# A minibinder against a Vibrio IclR family transcriptional regulator

Target, possibly a single domain of the regulator: MRSQVGDRLPLAATGVGKALMLDMPKMEWQRLISNQTILDVEQMMNRMDQYAKGGYSFDLEDNDDLVRCVAVPIRNKNGNIIAAISVTSIKDYMDDQRMKELIPIIQSYSEEISKQLN

Starting binder, 70 residues: MTPEEERELLRQARKAAREIIEANRRRGLPPPSEEQIRALERMAERAARAGFSVELDPDGLLIVHPRIRR

Predicted starting complex, target first:
Amino acid sequence: MRSQVGDRLPLAATGVGKALMLDMPKMEWQRLISNQTILDVEQMMNRMDQYAKGGYSFDLEDNDDLVRCVAVPIRNKNGNIIAAISVTSIKDYMDDQRMKELIPIIQSYSEEISKQLN
Amino acid sequence: MTPEEERELLRQARKAAREIIEANRRRGLPPPSEEQIRALERMAERAARAGFSVELDPDGLLIVHPRIRR
Repeated sequence: MRSQVGDRLPLAATGVGKALMLDMPKMEWQRLISNQTILDVEQMMNRMDQYAKGGYSFDLEDNDDLVRCVAVPIRNKNGNIIAAISVTSIKDYMDDQRMKELIPIIQSYSEEISKQLN
Repeated sequence: MTPEEERELLRQARKAAREIIEANRRRGLPPPSEEQIRALERMAERAARAGFSVELDPDGLLIVHPRIRR
């Protein structure tokens, strides 16, 4: 991952990065996902559809067999995504049920951040 | 992002982290193994190199507070 080189982050490689991508056109998702050789393009495109509808993203052992992540975007007053926040932990702490529980919890904090922004 | 907006983002993110970490402690799960801790440390290092703000807690929870990138 080379976030400090050029003007681009390797967004599709991380849960936080995918949360920053949610409002992009599907063509941009496909471009960014295809640049990541460890990702199944069709599978990840399907996941991105679900994430965009739900306002969250997951990392499901995409980077490490032991690690999972739940991320959500943070939006400014105009509704534009300006940042993202994530919770990352070992998968033993992040089973499927816990991942689902964390979505609204983290979204609640994201909404509070949005209220505090001008 | 203004400096004021960044400070508020970090304040709320740390507040969320404390509540999530505390809830995990109440779940009574075994502490992470050394292998699991090393996996979290690798993820933290990768996130930090990518320019994200990272916290690692003794219970193995990693919170990433991303900066805006273009």

The site centred on a target strand running from I82 to I90, which paired with a strand of the binder. The binder's first helix lay along target Y109, I113 and L117, the following loop passed over target Y93, and its second helix covered target N63 to V67. Nothing was assayed: all structures and effects on binding were model predictions.

Each step made several replacements in the parent sequence, meaning the best design up to that point, so explanations for single residues are inferences.

## The connecting loops and the paired strand

Step 1 changed P to D at position 30, P to A at position 31 and L to S at position 61. The backbone of P30 had hydrogen-bonded to target Y93, which P31 grazed, and L61 had rested on target V87 and S89. Predicted affinity was far lower, and the model could not place the binder reliably. Losing two prolines may have loosened the loop, while serine offered less hydrophobic surface.

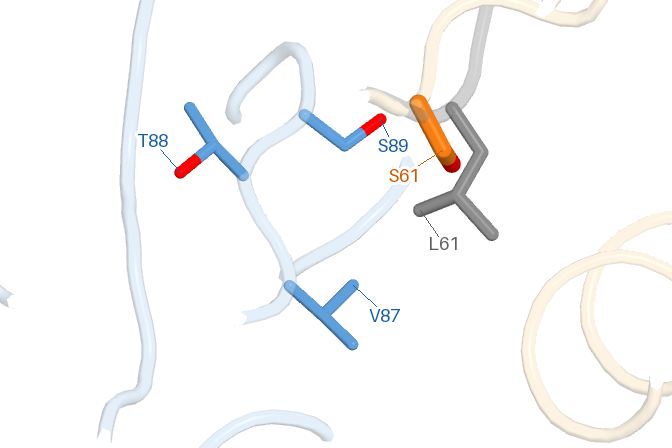
L to S at position 61, with the old side chain gray, the new one orange, and target V87, T88 and S89 blue. The close-ups each come from a single predicted structure, whose polar contacts are dashed; the description keeps to bonds found in a majority of the models.

Step 2 replaced I with L at position 20, against target V87 and L102, and changed P to E at position 66, against target V16 and A84. Predicted affinity increased, and this became the parent sequence. Leucine kept the same partners, while E66 touched target L20 and paired its backbone with target A84. Proline has no amide hydrogen, so removing it plausibly extended the strand pairing.

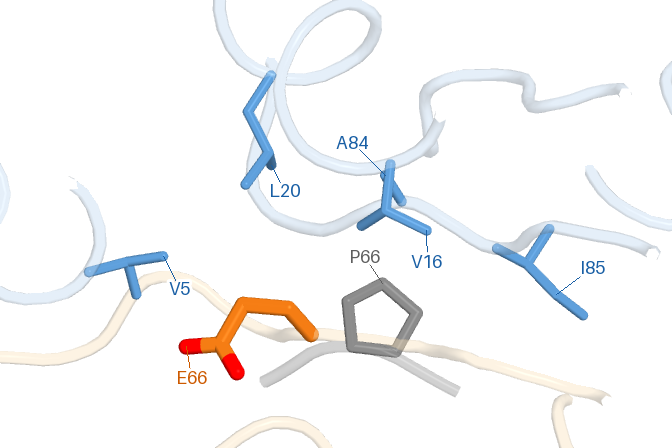
P to E at position 66, near target V16, L20 and A84.

## The two helices

In step 3, L to M at position 9 came with K to V at position 15. The leucine had lain against target I74 and I113, and the lysine, in the starting structure, against target Y109. By the model, the variant was much less likely to bind. Methionine retained both contacts, but V15 found no lasting partner. Valine's short reach and poor helix propensity may both have mattered.

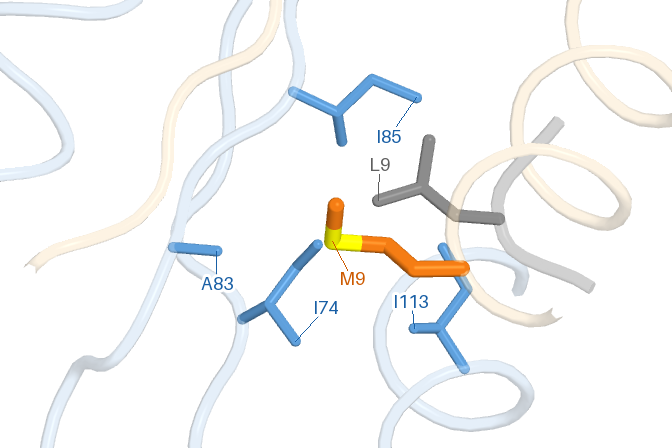
L to M at position 9, among target I74, A83, I85 and I113.

Step 4 tried L to K at position 20 and M to Q at position 43. The leucine had touched target V87 and L102, the methionine target N63. Predicted affinity decreased. K20 lay against target I105 and Y109, with a backbone hydrogen bond to target R98, and Q43 hydrogen-bonded to target D59. These bonds apparently did not repay the cost of putting polar groups against largely nonpolar surfaces.

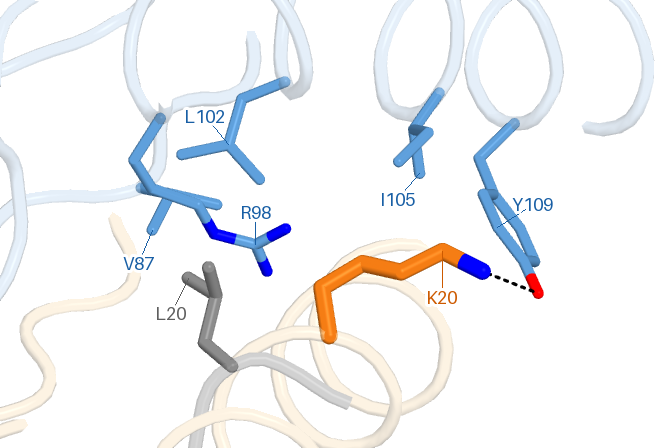
L to K at position 20, with target V87, R98, I105 and Y109.

Step 5 combined R to Y at position 27, L to Q at position 40 and M to R at position 43. R27 had formed a salt bridge with target D95, L40 had covered target V67, S89 and I90, and M43 had met target N63. The set was predicted to be very harmful, and no dependable complex emerged. Making the second helix's contact face polar was a likely cause.

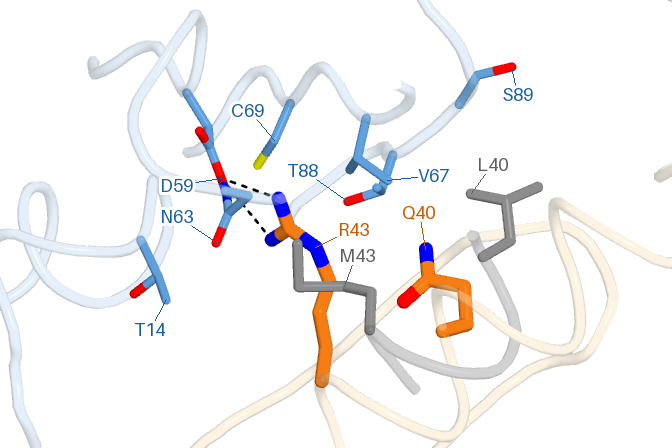
M to R at position 43 and L to Q at position 40, near target N63, V67 and S89.

Step 6 introduced A to R at position 13, Q to D at position 36 and A to L at position 48. A13 had sat on target I85, Q36 had touched target I90 and hydrogen-bonded to target D92, and A48 had no regular partner. Predicted affinity fell sharply, leaving the binder's placement uncertain. Arginine may have crowded a nonpolar spot, and aspartate could have repelled target D92.

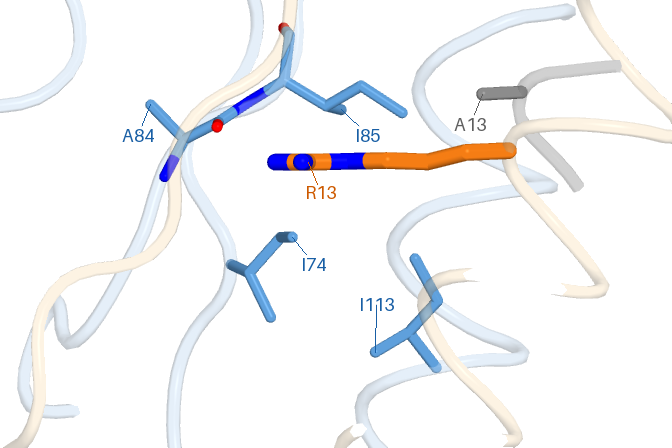
A to R at position 13, overlaid on the parent's pose beside target I74, I85 and I113.

Step 7 shortened two side chains, E to D at position 8 and R to Q at position 27. E8 had leaned on target Q116, and R27 had paired with target D95 despite the nearby positive charge of target R98. Predicted affinity was lower. D8 and Q27 only brushed target Q116 and R98, respectively, and binder E19 lost its hydrogen bond to target Y109. The lost interactions seemingly outweighed any relief from repulsion.

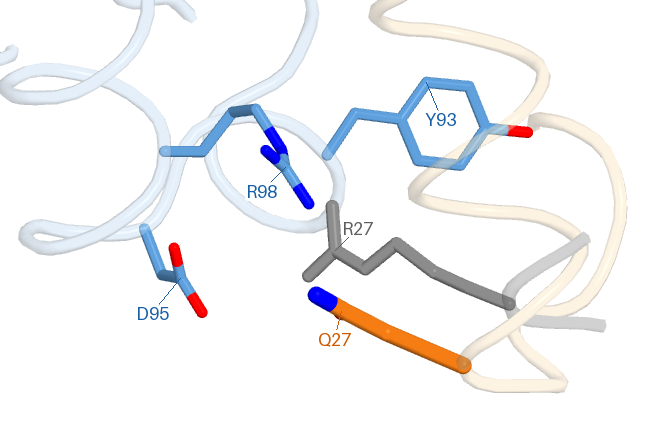
R to Q at position 27, with target Y93, D95 and R98.

Step 8 made A to G at position 39, M to I at position 43 and A to K at position 50, where the old residues had contacted target L66, N63 and L9, respectively. Binding became far less likely in the model, which settled on no convincing arrangement. Glycine and the branched isoleucine could have weakened the helix, though no contacts were available to test that idea.

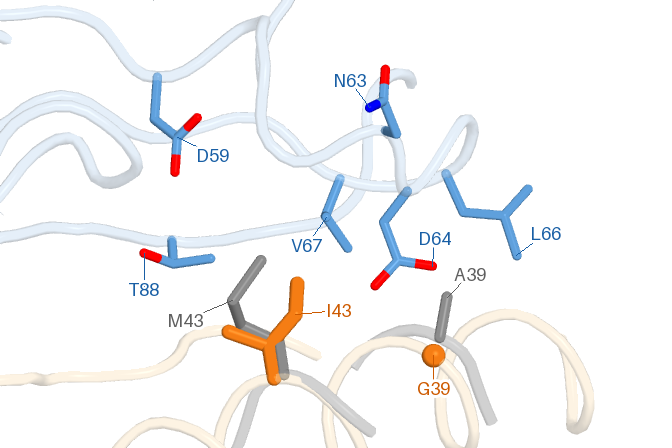
M to I at position 43 and A to G at position 39, near target N63, L66 and V67.

## The strand and its surroundings

Step 9 changed A to G at position 50, I to L at position 63 and E to V at position 66. A50 had touched target L9, I63 target V87, and E66 target L20 and A84. Predicted affinity was much higher, and all three replacements passed into the parent sequence.

The binder shifted. L63 now paired its backbone with target T88, a role L62 had held at the start, and V66 lay on target I85. G50 only skimmed target G6 to R8. Binder L9 gained target I82 and A83, although binder L40 lost target V67 and I90. The strand appeared to have slipped by one residue, setting a strand-favoring valine on a hydrophobic partner, but no replacement could be credited alone.

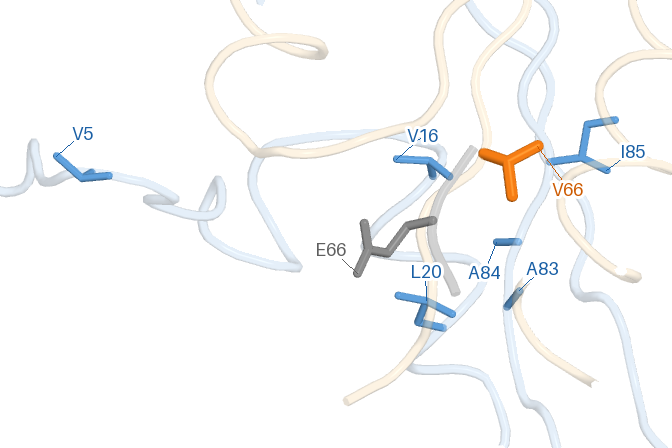
E to V at position 66, with target L20, A84 and I85.

Step 10 brought P to Y at position 31, P to F at position 32 and G to H at position 50. Both prolines had touched target Y93, P31 only lightly, and G50 had grazed target G6 to R8. Predicted affinity dropped steeply. F32 added target I90 and H50 reached target L9, but Y31 had no stable contact and binder P30 lost its backbone hydrogen bond to target Y93. The prolines probably helped shape the loop.

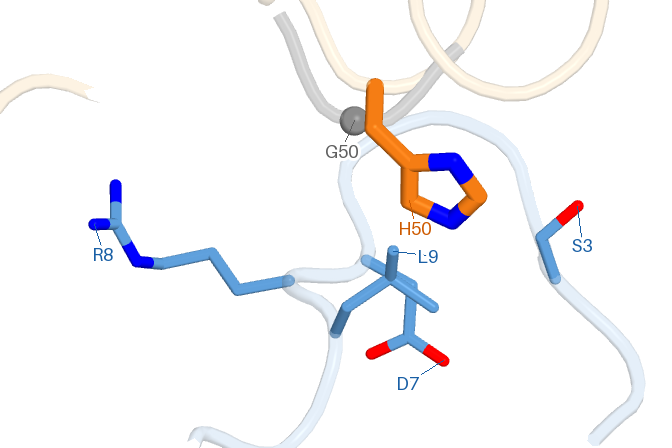
G to H at position 50, beside target D7, R8 and L9.

Step 11 paired P to T at position 32, on target Y93, with V to I at position 66, on target I85. Together they were predicted to be harmful. Both new residues kept those partners, while binder L9 lost target I74. The contacts offered no clear explanation.

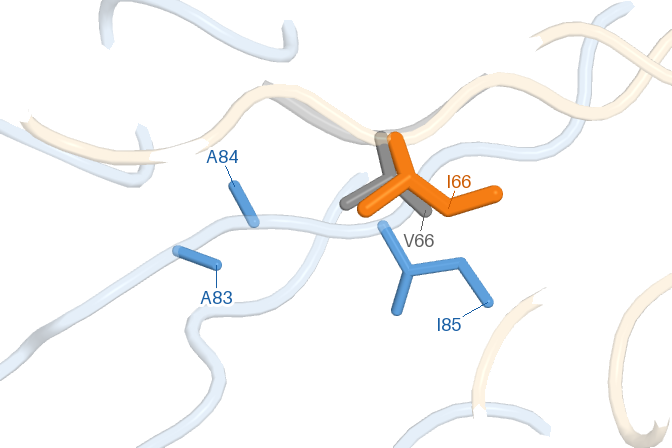
V to I at position 66, beside target A83, A84 and I85.

Step 12 made A to V at position 39, V to N at position 66 and R to S at position 67. A39 had touched target L66, and V66 target I85. R67 had stretched across target V16 and L20, hydrogen-bonded to the backbone of target L9 and paired with target A84. Predicted affinity was far lower, with no trustworthy bound structure. Small polar residues likely deprived the strand of packing on both faces.

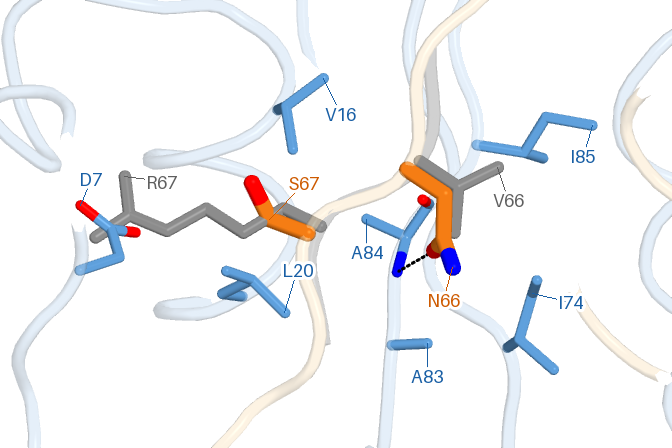
R to S at position 67 and V to N at position 66, with target V16, L20, A84 and I85.

Step 13 tried A to I at position 39, G to E at position 50 and R to K at position 69. A39 had met target L66, G50 had bordered target G6 to R8, and R69 had bonded to the backbones of target I81 and I82. The combination was predicted to be harmless but no better, so the parent sequence stayed. I39 kept its partner, E50 reached target R8 and L9, and K69 preserved the pairing with target I82. Positions 39 and 50 evidently had room, which argued against bulk there explaining steps 10 and 12.

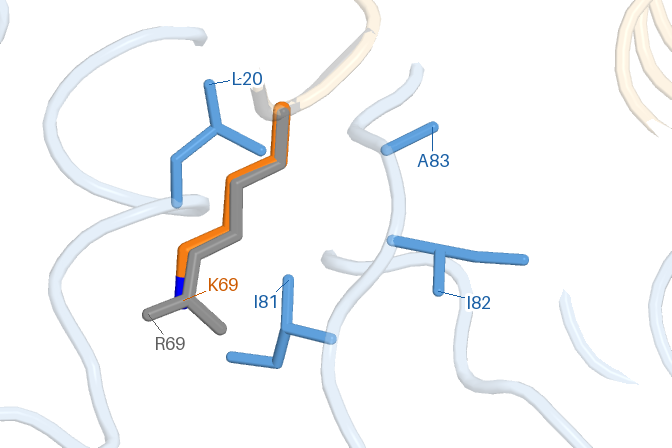
R to K at position 69, near target L20, I81 and I82.

## The helical faces and neighboring contacts

Step 14 combined L to Y at position 40, M to S at position 43 and R to N at position 49. L40 had covered target T88 and S89, M43 target N63 and V67, and R49 had brushed target G6 and D7. The model made this variant less likely to bind. Y40 and N49 made only glancing contacts, and S43 retained just target V67, suggesting thinner packing beneath the second helix.

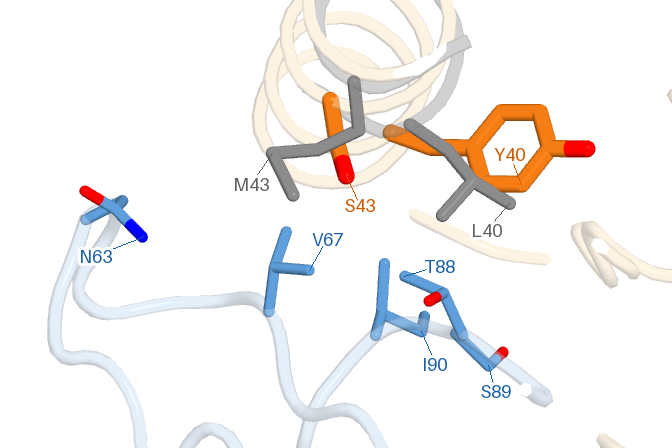
L to Y at position 40 and M to S at position 43, with target N63, V67, T88 and S89.

Step 15 changed E to W at position 19 and L to D at position 20, both previously against target Y109. A large decrease in predicted affinity followed. The binder moved, with W19 on target R98, L102 and I105 and D20 in a salt bridge with target R98, while binder L9 left target I82 and A83. The new contacts may have drawn the first helix from its hydrophobic seat.

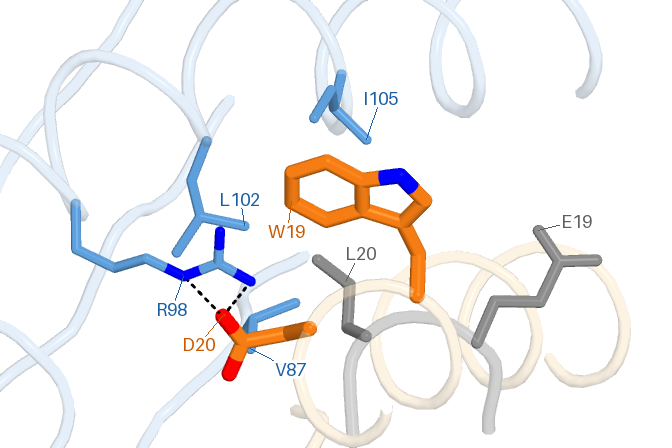
L to D at position 20 and E to W at position 19, with the old binder overlaid on the new pose near target R98, L102 and I105.

In step 16, A to K at position 13 accompanied L to F at position 62. The alanine had just reached target I113, and the leucine had rested on target V87. The pair was predicted to be very harmful. F62 kept its partner and K13 made only faint contacts, but binder L9 again lost target I82 and A83. As in step 6, a long charged residue at position 13 may have wedged the helix away.

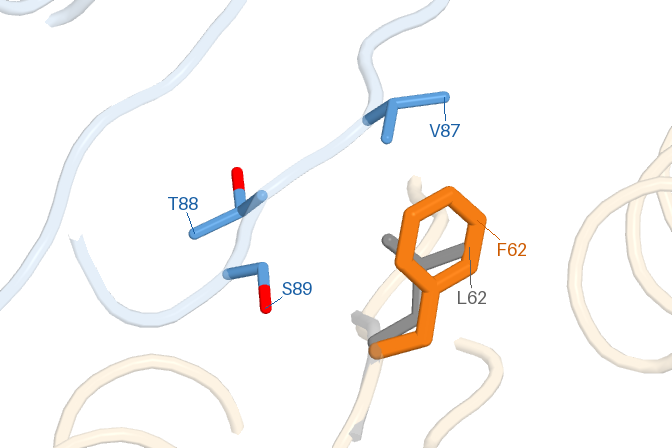
L to F at position 62, beside target V87, T88 and S89.

Step 17 introduced R to V at position 27, P to L at position 32 and R to F at position 67. R27 had bonded to the backbone of target Y93, P32 had lain against that tyrosine, and R67 had engaged target L9, V16, L20 and A84. Predicted affinity was much lower. L32 added target I90, but V27 lost regular contact and F67 kept only target L20 and A84. Neither could reproduce arginine's side-chain hydrogen bonds, a plausible source of the loss.

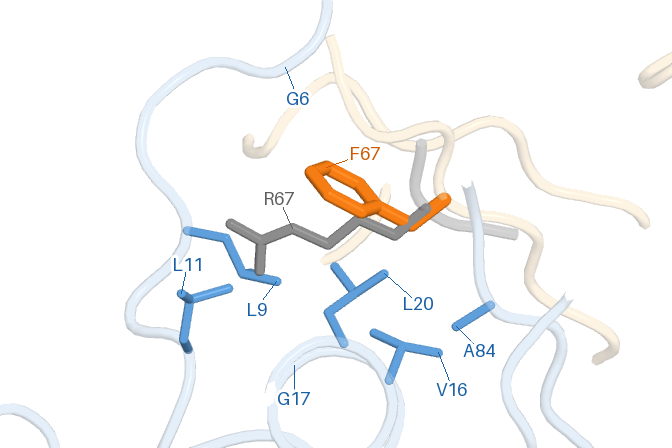
R to F at position 67, among target L9, V16, L20 and A84.

Step 18 made L to F at position 40, on target T88 and S89, and R to F at position 46, loosely beside target L9 and N63. Predicted affinity was essentially unchanged, and the parent sequence was retained. F40 held target S89 and F46 settled on target L9, T14 and N63. Reduced loop packing on target Y93 may have offset the gains.

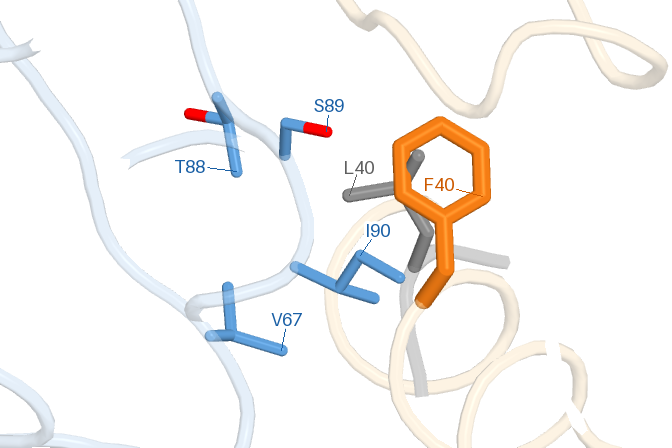
L to F at position 40, near target V67, T88, S89 and I90.

Step 19 changed L to Q at position 20, against target Y109, and L to M at position 63, paired with target T88. Predicted affinity decreased. M63 preserved the pairing and Q20 added a hydrogen bond to target Y109, but binder E19 lost that tyrosine and binder L9 lost target I82. Like the lysine and aspartate variants, this suggested a preference for a nonpolar residue at position 20.

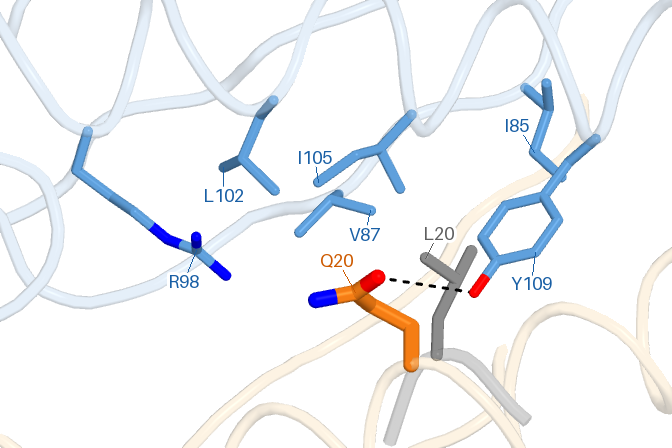
L to Q at position 20, with target V87, I105 and Y109.

## The whole interface

The best design came from step 9, with predicted affinity far above the start. It carried I to L at position 20, A to G at position 50, I to L at position 63 and, by way of glutamate, P to V at position 66.

Final binder: MTPEEERELLRQARKAARELIEANRRRGLPPPSEEQIRALERMAERAARGGFSVELDPDGLLLVHVRIRR

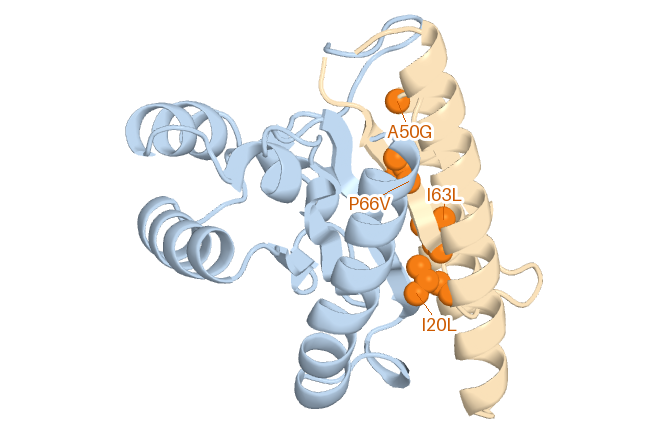
The final complex, with the target pale blue, the binder pale orange and side chains that differ from the start as orange spheres.

The predictions favored a binder strand whose positions 63, 65, 67 and 69 paired with target T88, S86, A84 and I82. On it, they favored valine at 66 against target I85, and arginine at 67, able both to pack and to reach the target backbone. The first helix did best with leucine at 9, alanine at 13 and an aliphatic residue at 20. Around target Y93, the model preferred the binder's R27 and proline-rich loop, and on the second helix, a hydrophobic residue at 40 with methionine at 43. Positions 39, 46, 50 and 69 tolerated some variation.

The predictions disfavored long charged residues at 13, polar ones at 20, and loss of the loop prolines or the arginines at 27 and 67, although each was tested only alongside other replacements. New side-chain hydrogen bonds and salt bridges did not raise predicted affinity when existing packing was lost with them.